Substitutions in an antibody Fv against an MGMT family protein

The target, an MGMT family protein from Desulfuromonadales (possibly a single domain of it): MAEKKTGLLFQCIYTLVKQIPPGYVCSYGCLAQKVGCTARTVGFALSALPARNDVPWQRIVNSRGMISPRADGGRHQLQRDLLEIEGVCFDGTNRIDLIAHGWNFP

The starting antibody, with its heavy and light variable domains: VH: EVQLQQSGPELVKPGASVKMSCKASGYDFESYLFHWVKQKPGQGLEWIGYIVPFLGISKYNEKFKGKATLTSDKSSSTAYMELSSLTSEDSAVYYCARLFSEGYWGQGTLVTVSA VL: DIVMTQSPATLSVTPGDRVSLSCRASQSNVRNSHWYRQKSHESPRLLIKYASELASGIPSRFSGSGSGSDFTLSINSVEPEDVGVYYCQNNSGGLITFGSGTKLEIK

Backbone model:
């Protein structure tokens, strides 16, 4: 029962992340609120992804528009490179403008 | 200190293939994307594609699908590009690069296709 | 596909001149324009990222501006070492496009 509920929760998270188009991002907290879970649970679900996957995990950032060191398991530079090629801009303090790049789920 | 060291110049015949290398040092090879860029003599820069060693995936400019094949070997920290069915239009300098963040470029590999 | 059009193709200047190089993207919502300089027989070097941010180690005489579809690289006092070809570059939708280049030369 608990394992089935966790599996459905992770699938819901992944489904919503797949809706974020290239060039846009969403915070852990905003995604968690949409799903009905915690930001920590979103981070855990993304960390559970295998290396080869079709979920654009790079598009999830913290509420300050920054790449979270803890959430990506130390893959900060790869996440930045993936976002940059998608057209996401970082400012001089390594922040993404969430007004310009933030995704609003319909 | 990040360096991208590319293989030496190639003189090849039409119809052949060539495989060039780009050895990365001074950083974690799997933490970044590697881009490849073509420059014909006296011409501009043309993006070929990139490889993501950590994910084992490549993405190509449509113009180079079927022409270029990108691979990597994490044990040697080396990215590779193979060009197939060479013609004179493939005569160029080919760069490997990290285009963003720090902007590191290899020194280029000259490919000359001559009958 | 985004096309990056640069003008002029060649710019002949005297040291100390203020110059501007133009780059226009074919799609109006492009916010990611970057600038490179390539000196003769060298690899390109990043000058400006995100339209206006100076890359590390680049002299302050270089600046960038623009948004949407129109971007400008400015050099407020050209030095002889600035000779080379300048390329703008866009990254959008997971694709990368370079402009045709502007050759800067000294009279």
């Amino acid at each position: 029962m608990a394992e089935k509920k966790t599996g459905l929760l992770f699938q819901c998270i992944y489904t919503l992340v797949k809706q974020i188009p290239p060039g846009y991002v969403c915070s852990y907290g905003c995604l968690a609120q949409k799903v009905g879970c915690t930001a920590r649970t979103v981070g855990f679900a993304l960390s559970a992804l295998p290396a080869r996957n079709d979920v654009p995990w790079q598009r999830i950032v913290n509420s300050r528009g920054m790449i979270s060191p803890r959430a990506d398991g130390g893959r900060h530079q790869l996440q930045r490179d993936l976002l940059e090629i998608e057209g996401v801009c970082f400012d001089g303090t390594n922040r993404i403008d969430l007004i310009a790049h933030g995704w609003n789920f319909p | 200190e990040v360096q991208l060291q590319q293989s030496g110049p190639e003189l090849v015949k039409p119809g052949a293939s060539v495989k060039m290398s780009c050895k990365a040092s001074g950083y974690d090879f799997e933490s970044y994307l590697f881009h490849w860029v073509k420059q014909k003599p006296g011409q501009g820069l043309e993006w070929i594609g990139y490889i993501v060693p950590f994910l084992g995936i490549s993405k190509y400019n449509e113009k180079f699908k079927g022409k270029a094949t990108l691979t990597s070997d994490k044990s040697s920290s080396t990215a590779y590009m193979e060009l197939s069915s060479l013609t004179s239009e493939d005569s160029a300098v080919y760069y490997c690069a990290r285009l963003f963040s720090e902007g590191y470029w290899g020194q280029g590999t000259l490919v000359t296709v001559s009958a | 596909d985004i096309v990056m059009t640069q003008s002029p193709a060649t710019l002949s200047v005297t040291p100390g001149d203020r110059v501007s190089l133009s780059c226009r993207a074919s799609q109006s919502n492009v916010r990611n324009s970057h600038w490179y300089r390539q000196k003769s027989h060298e690899s390109p070097r990043l000058l400006i990222k995100y339209a206006s941010e100076l890359a590390s180690g680049i002299p302050s005489r270089f600046s960038g501006s623009g948004s949407g579809s129109d971007f400008t690289l400015s050099i407020n006092s050209v030095e002889p070492e600035d000779v080379g070809v300048y390329y703008c570059q866009n990254n959008s939708g997971g694709l990368i496009t370079f402009g045709s280049g502007t050759k800067l030369e000294i009279k």

The site centered on a helical stretch of the target from G74 to E86, followed by a loop from G87 to G92, with A51, R52, A100 and H101 at the margins. At the start, the heavy chain covered target L78, D81 and L82, the light chain reached target E84 and the loop, and the two met around target I85. Residues are numbered sequentially along each chain, not by an antibody scheme.

All structures and binding changes described here are a computational model's predictions, and none was observed experimentally. Each variant was made from the running best and compared with it.

1. Heavy L55→V, light N91→D and light G94→R were together strongly disfavored by the calculation. Heavy L55 had rested on target A51, while light N91 had hydrogen-bonded to the backbone of target E84 and packed against I85. Light G94 had only grazed target I85 and E86. The variant could not be placed reliably, so its contacts are unknown. Aspartate beside the acidic target E84 and E86 is a plausible liability, but no single substitution can be blamed.

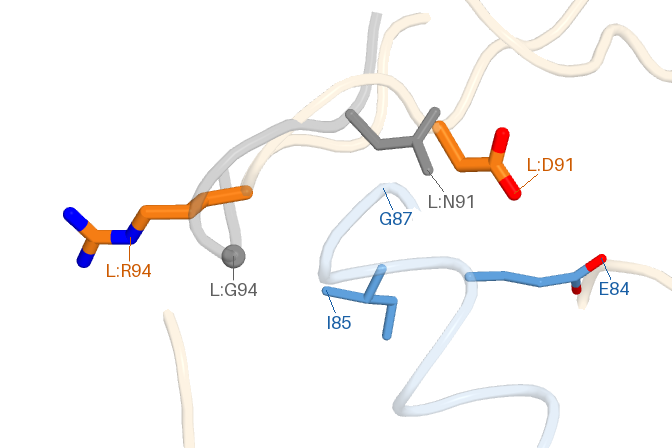
Light N91→D and G94→R near target E84, I85 and G87, with old side chains in gray, new ones in orange and target residues in blue. Each close-up shows one of several predicted models, with close polar atoms joined by dashes; a bond that most other predictions lack is treated as absent in the text.

2. Heavy S31→D was neither favored nor disfavored. The aspartate kept serine's backbone hydrogen bond with target L78 and added a salt bridge to target R75. That charge pair may have only repaid the cost of shedding water. The starting design remained the running best.

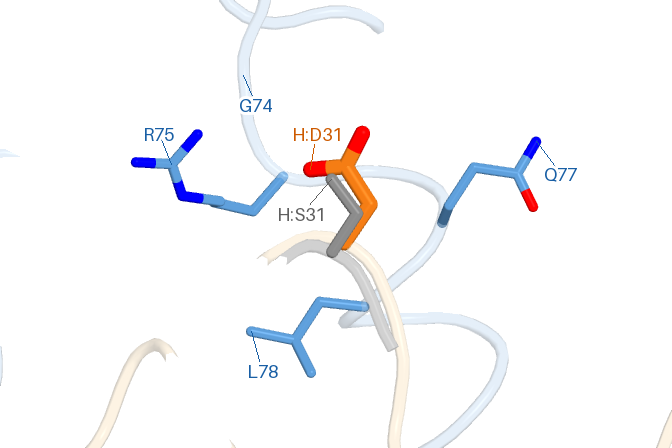
Heavy S31→D with target G74, R75, Q77 and L78.

3. Heavy L33→N also came out about even and was not kept. Asparagine preserved the backbone hydrogen bond to target D81 and added another bond to that residue, but gave up leucine's packing on target L82. Light N91 and I96 also lost contact with target I85. The polar gain and the nonpolar losses probably offset each other.

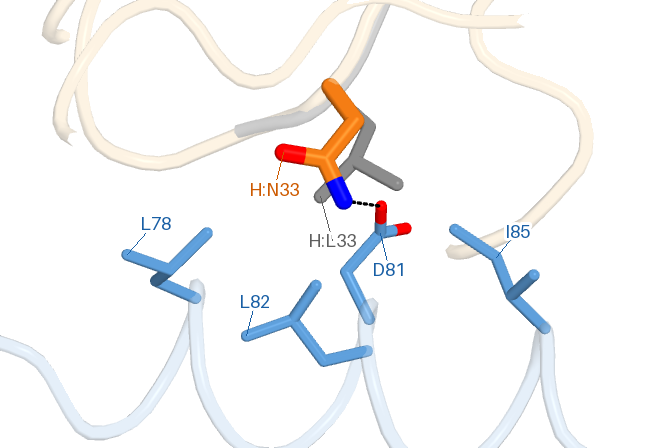
Heavy L33→N with target L78, D81, L82 and I85.

4. The calculation favored heavy Y32→H, which became the running best. In CDR-H1, tyrosine had lain against target Q77. Histidine instead packed on target D81 and hydrogen-bonded to it. A compact ring able to donate a hydrogen bond suits a carboxylate, and here it apparently supplied one without sacrificing the neighboring leucine.

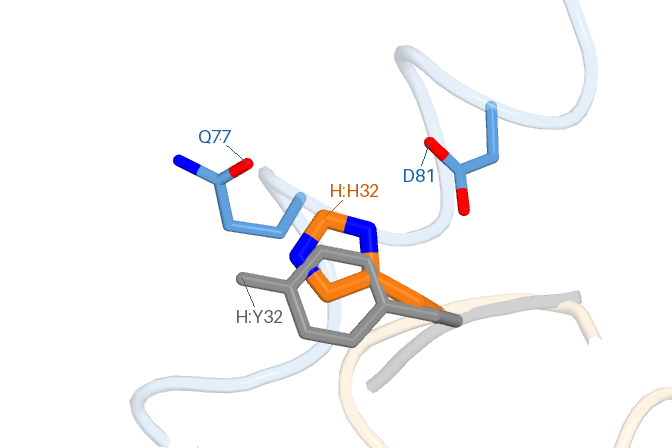
Heavy Y32→H with target Q77 and D81.

5. Heavy S31→P was disfavored and dropped. The backbone hydrogen bond with target L78 survived, but packing moved from target Q77 to G74. That shift hardly explains the result by itself. Proline restricts the backbone, which may have suited this part of CDR-H1 poorly.

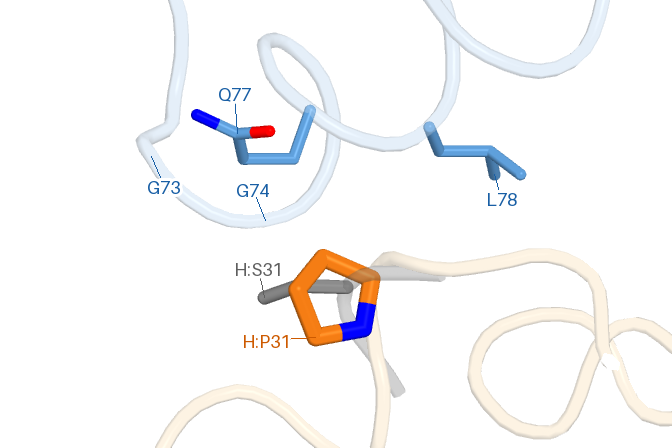
Heavy S31→P with target G73, G74, Q77 and L78.

6. Light N32→A made no appreciable difference. Asparagine had packed on target G87, whereas alanine only brushed target C89. Meanwhile light R31 gained a hydrogen bond to the backbone of target A100 and packing on H101, perhaps compensating. The running best kept N32.

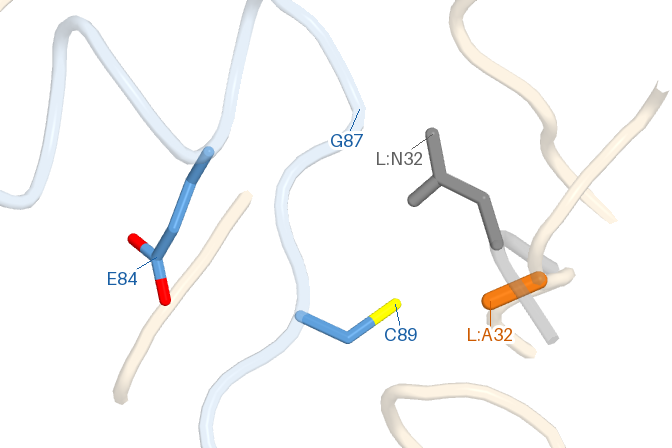
Light N32→A with target E84, G87 and C89.

7. With light S92→N, the calculation again showed no preference. Serine had made glancing contact with target I85 and E86, and asparagine found no lasting partner. Elsewhere, light E53 engaged target D91 and the G92 backbone, but light K49 approached the similarly charged target R80, and heavy H35 and V52 lost their packing on target I85 and L78, respectively. These scattered changes seem to have balanced, and S92 stayed.

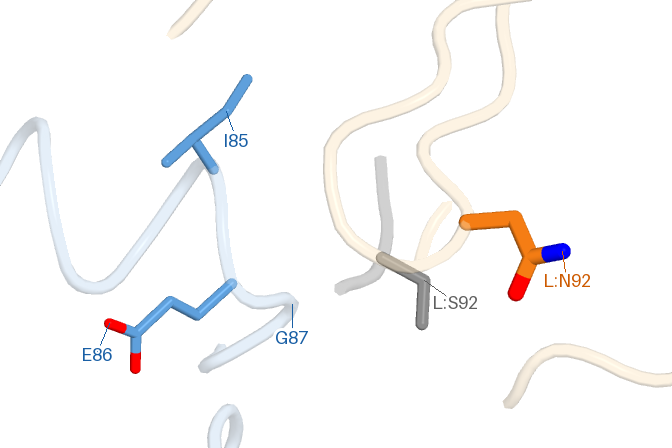
Light S92→N with target I85, E86 and G87.

8. Combining heavy S31→A, L33→N and F54→L was strongly disfavored. Alanine kept the backbone bond with target L78 but lost Q77. Asparagine packed only on target I85, without leucine's backbone bond to D81 or its packing on D81 and L82. Leucine at heavy 54 held target L78 but no longer reached R75, and light I96 came away from target I85. The grip on the helix thinned in several places, a likely cause of the drop. L33→N alone had been neutral, though before H32 arrived, so the blame cannot be assigned.

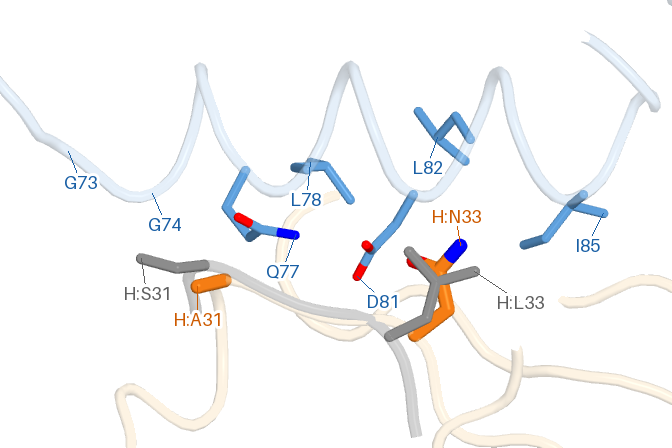
Heavy L33→N and S31→A with target G73, G74, Q77, L78, D81, L82 and I85.

9. Light N91→Y was disfavored by the calculation. Tyrosine spread across target I85, E86 and G87, but the hydrogen bond to the target E84 backbone disappeared, and light K49 moved close to target R80. Broader packing apparently could not replace a small, well-placed amide in CDR-L3, so N91 stayed.

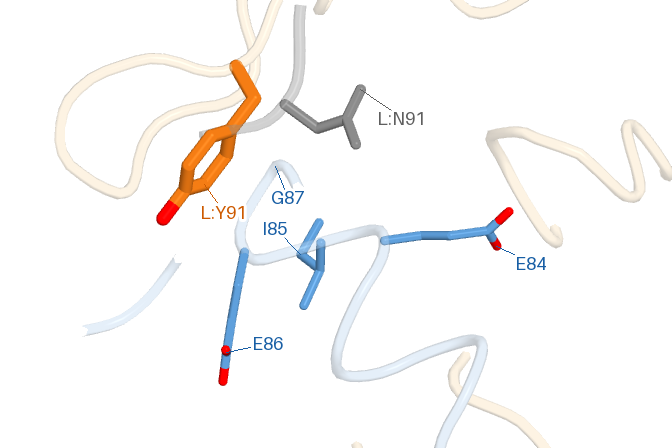
Light N91→Y with target E84, I85, E86 and G87.

10. Light V30→R was favored and joined heavy H32 in the running best. Valine had made no consistent contact from CDR-L1, while the longer arginine just reached target Y24, A100 and H101. Such faint contacts explain little. Extra reach may have helped, as may a positive charge near a site with several acidic residues.

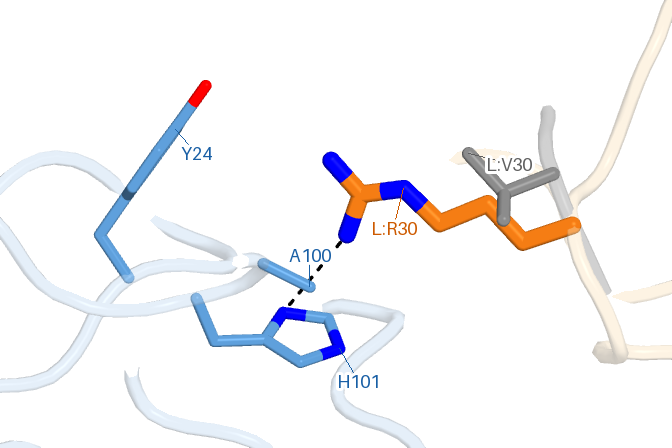
Light V30→R with target Y24, A100 and H101.

11. Heavy F100→M left the prediction essentially unchanged. Methionine packed on target E84 and I85 just as phenylalanine had, suggesting that this CDR-H3 position needs nonpolar bulk more than an aromatic ring. F100 was retained.

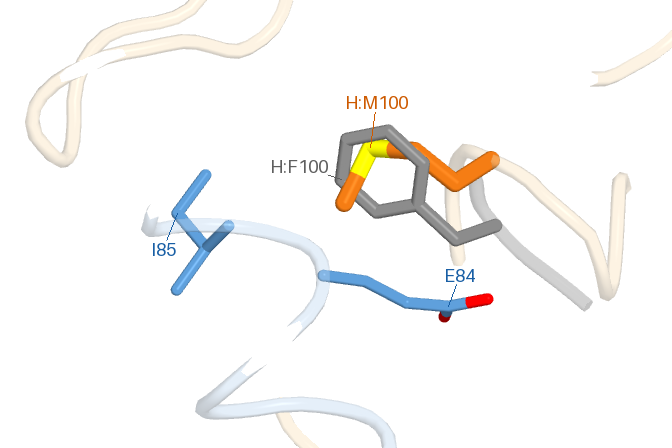
Heavy F100→M with target E84 and I85.

12. The calculation disfavored the trio of heavy G56→S, light N91→F and light G94→D. Serine made a backbone hydrogen bond to target R52, which glycine had only skimmed, and aspartate kept glycine's backbone bond with target I85. Phenylalanine packed on target E84 and G87 but lost the bond to the E84 backbone. That echoes variant 9, although the new negative charge may also have hurt. None of the three was kept.

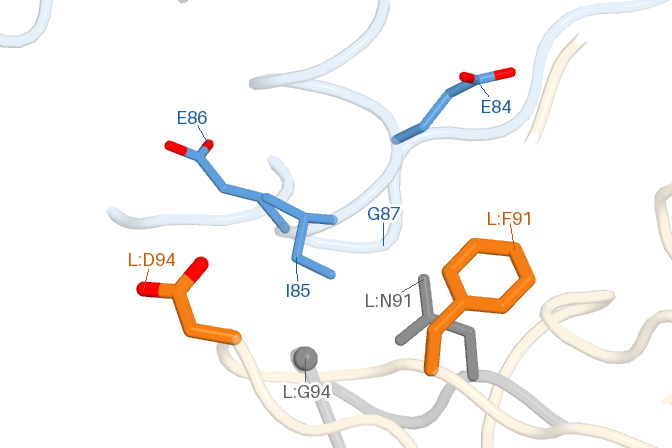
Light N91→F and G94→D with target E84, I85, E86 and G87.

13. Heavy H35→F, light E53→Q and light G93→K were favored as a group and entered the running best. All three positions had been only loosely in touch with the target. Now phenylalanine packed on target I85, glutamine hydrogen-bonded to the backbone of target F90, and lysine formed a backbone-to-backbone bond with target E86. Heavy F100 also gained packing on target D81. Better burial of I85 and a more positive light chain facing target E86 and D91 are both plausible reasons, but their shares are unknown.

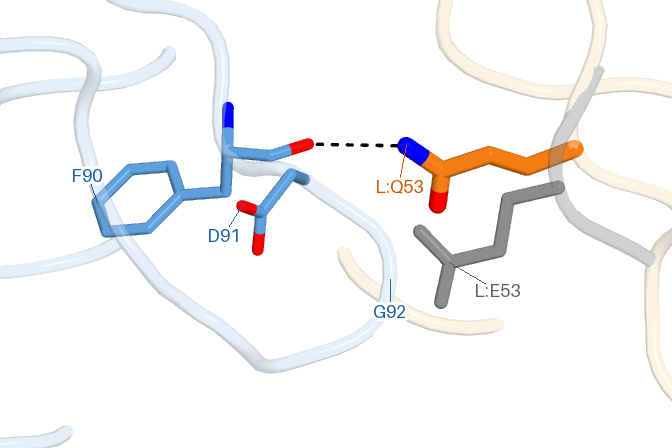
Light E53→Q with target F90, D91 and G92.

14. Light N32→S was neutral in the calculation and was not adopted. Serine still packed on target G87 but lost the bond to its backbone and the contact with target C89. New hydrogen bonds linked light R30 to target Y24, light Y50 to target R80, and the backbones of light S92 and target I85. Heavy S31 and F54, however, slipped off target G74 and A51, respectively. As with alanine, the interface seemed to rearrange at little net cost.

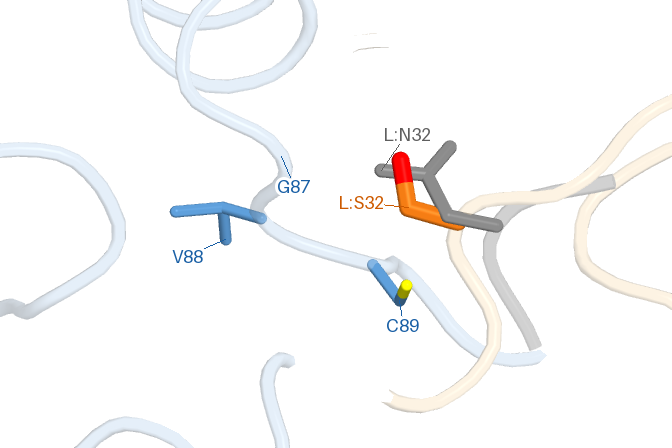
Light N32→S with target G87, V88 and C89.

15. Heavy L55→F came out level with the running best, which kept leucine. Phenylalanine retained the packing on target A51, extended it to W57 and L78, and made a backbone hydrogen bond to target R52. The contacts do not explain why this brought no benefit.

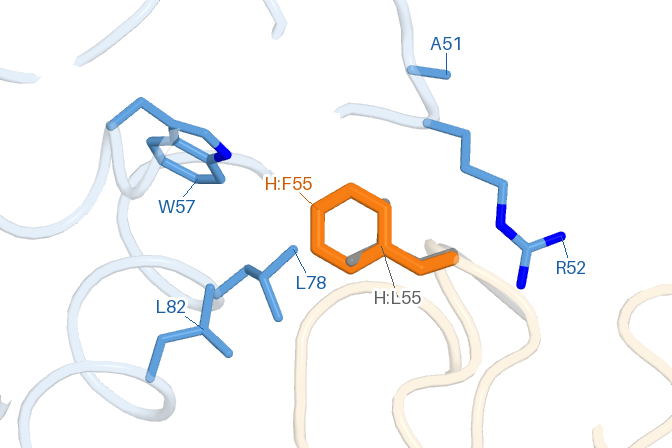
Heavy L55→F with target A51, R52, W57, L78 and L82.

The best design overall was variant 13, carrying heavy Y32→H and H35→F with light V30→R, E53→Q and G93→K. The calculation strongly favored it over the start, and its interface was predicted with confidence.

Its sequence: VH: EVQLQQSGPELVKPGASVKMSCKASGYDFESHLFFWVKQKPGQGLEWIGYIVPFLGISKYNEKFKGKATLTSDKSSSTAYMELSSLTSEDSAVYYCARLFSEGYWGQGTLVTVSA VL: DIVMTQSPATLSVTPGDRVSLSCRASQSNRRNSHWYRQKSHESPRLLIKYASQLASGIPSRFSGSGSGSDFTLSINSVEPEDVGVYYCQNNSKGLITFGSGTKLEIK

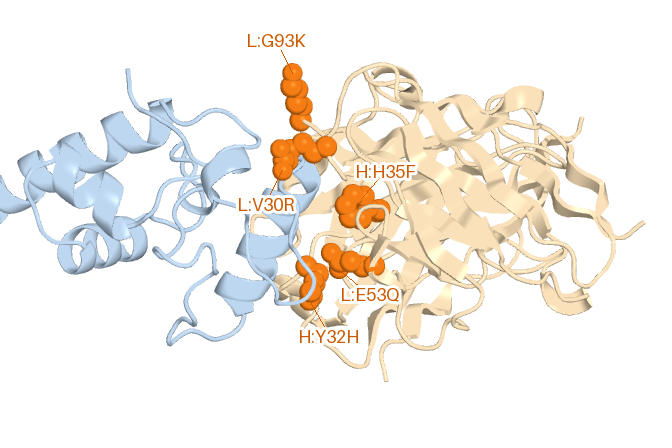
The final complex, with the target in pale blue, the antibody in pale orange and side chains that differ from the start as orange spheres.

For this target, the predictions favor nonpolar cover along the helix. Heavy L33, F35, Y50 and F100 and light I96 surrounded target I85, while heavy F54 covered target L78. Methionine served equally well at heavy 100. Beside that packing, they favor polar partners for the acidic residues: histidine at heavy 32 for target D81, light Y50 for target E84, and a small neutral amide at light 91 for the E84 backbone.

Around the edges, the predictions favor arginine at light 30. They also favor glutamine at light 53 and lysine at light 93, though only as tested together with heavy F35. Light 32 tolerated small side chains, and extra contacts from heavy D31 or F55 brought no predicted gain. They argue against proline at heavy 31, aromatic rings at light 91, and trimming several heavy-chain contacts with the helix at once. Aspartate at light 91 or 94 is also suspect, although it appeared only in combinations.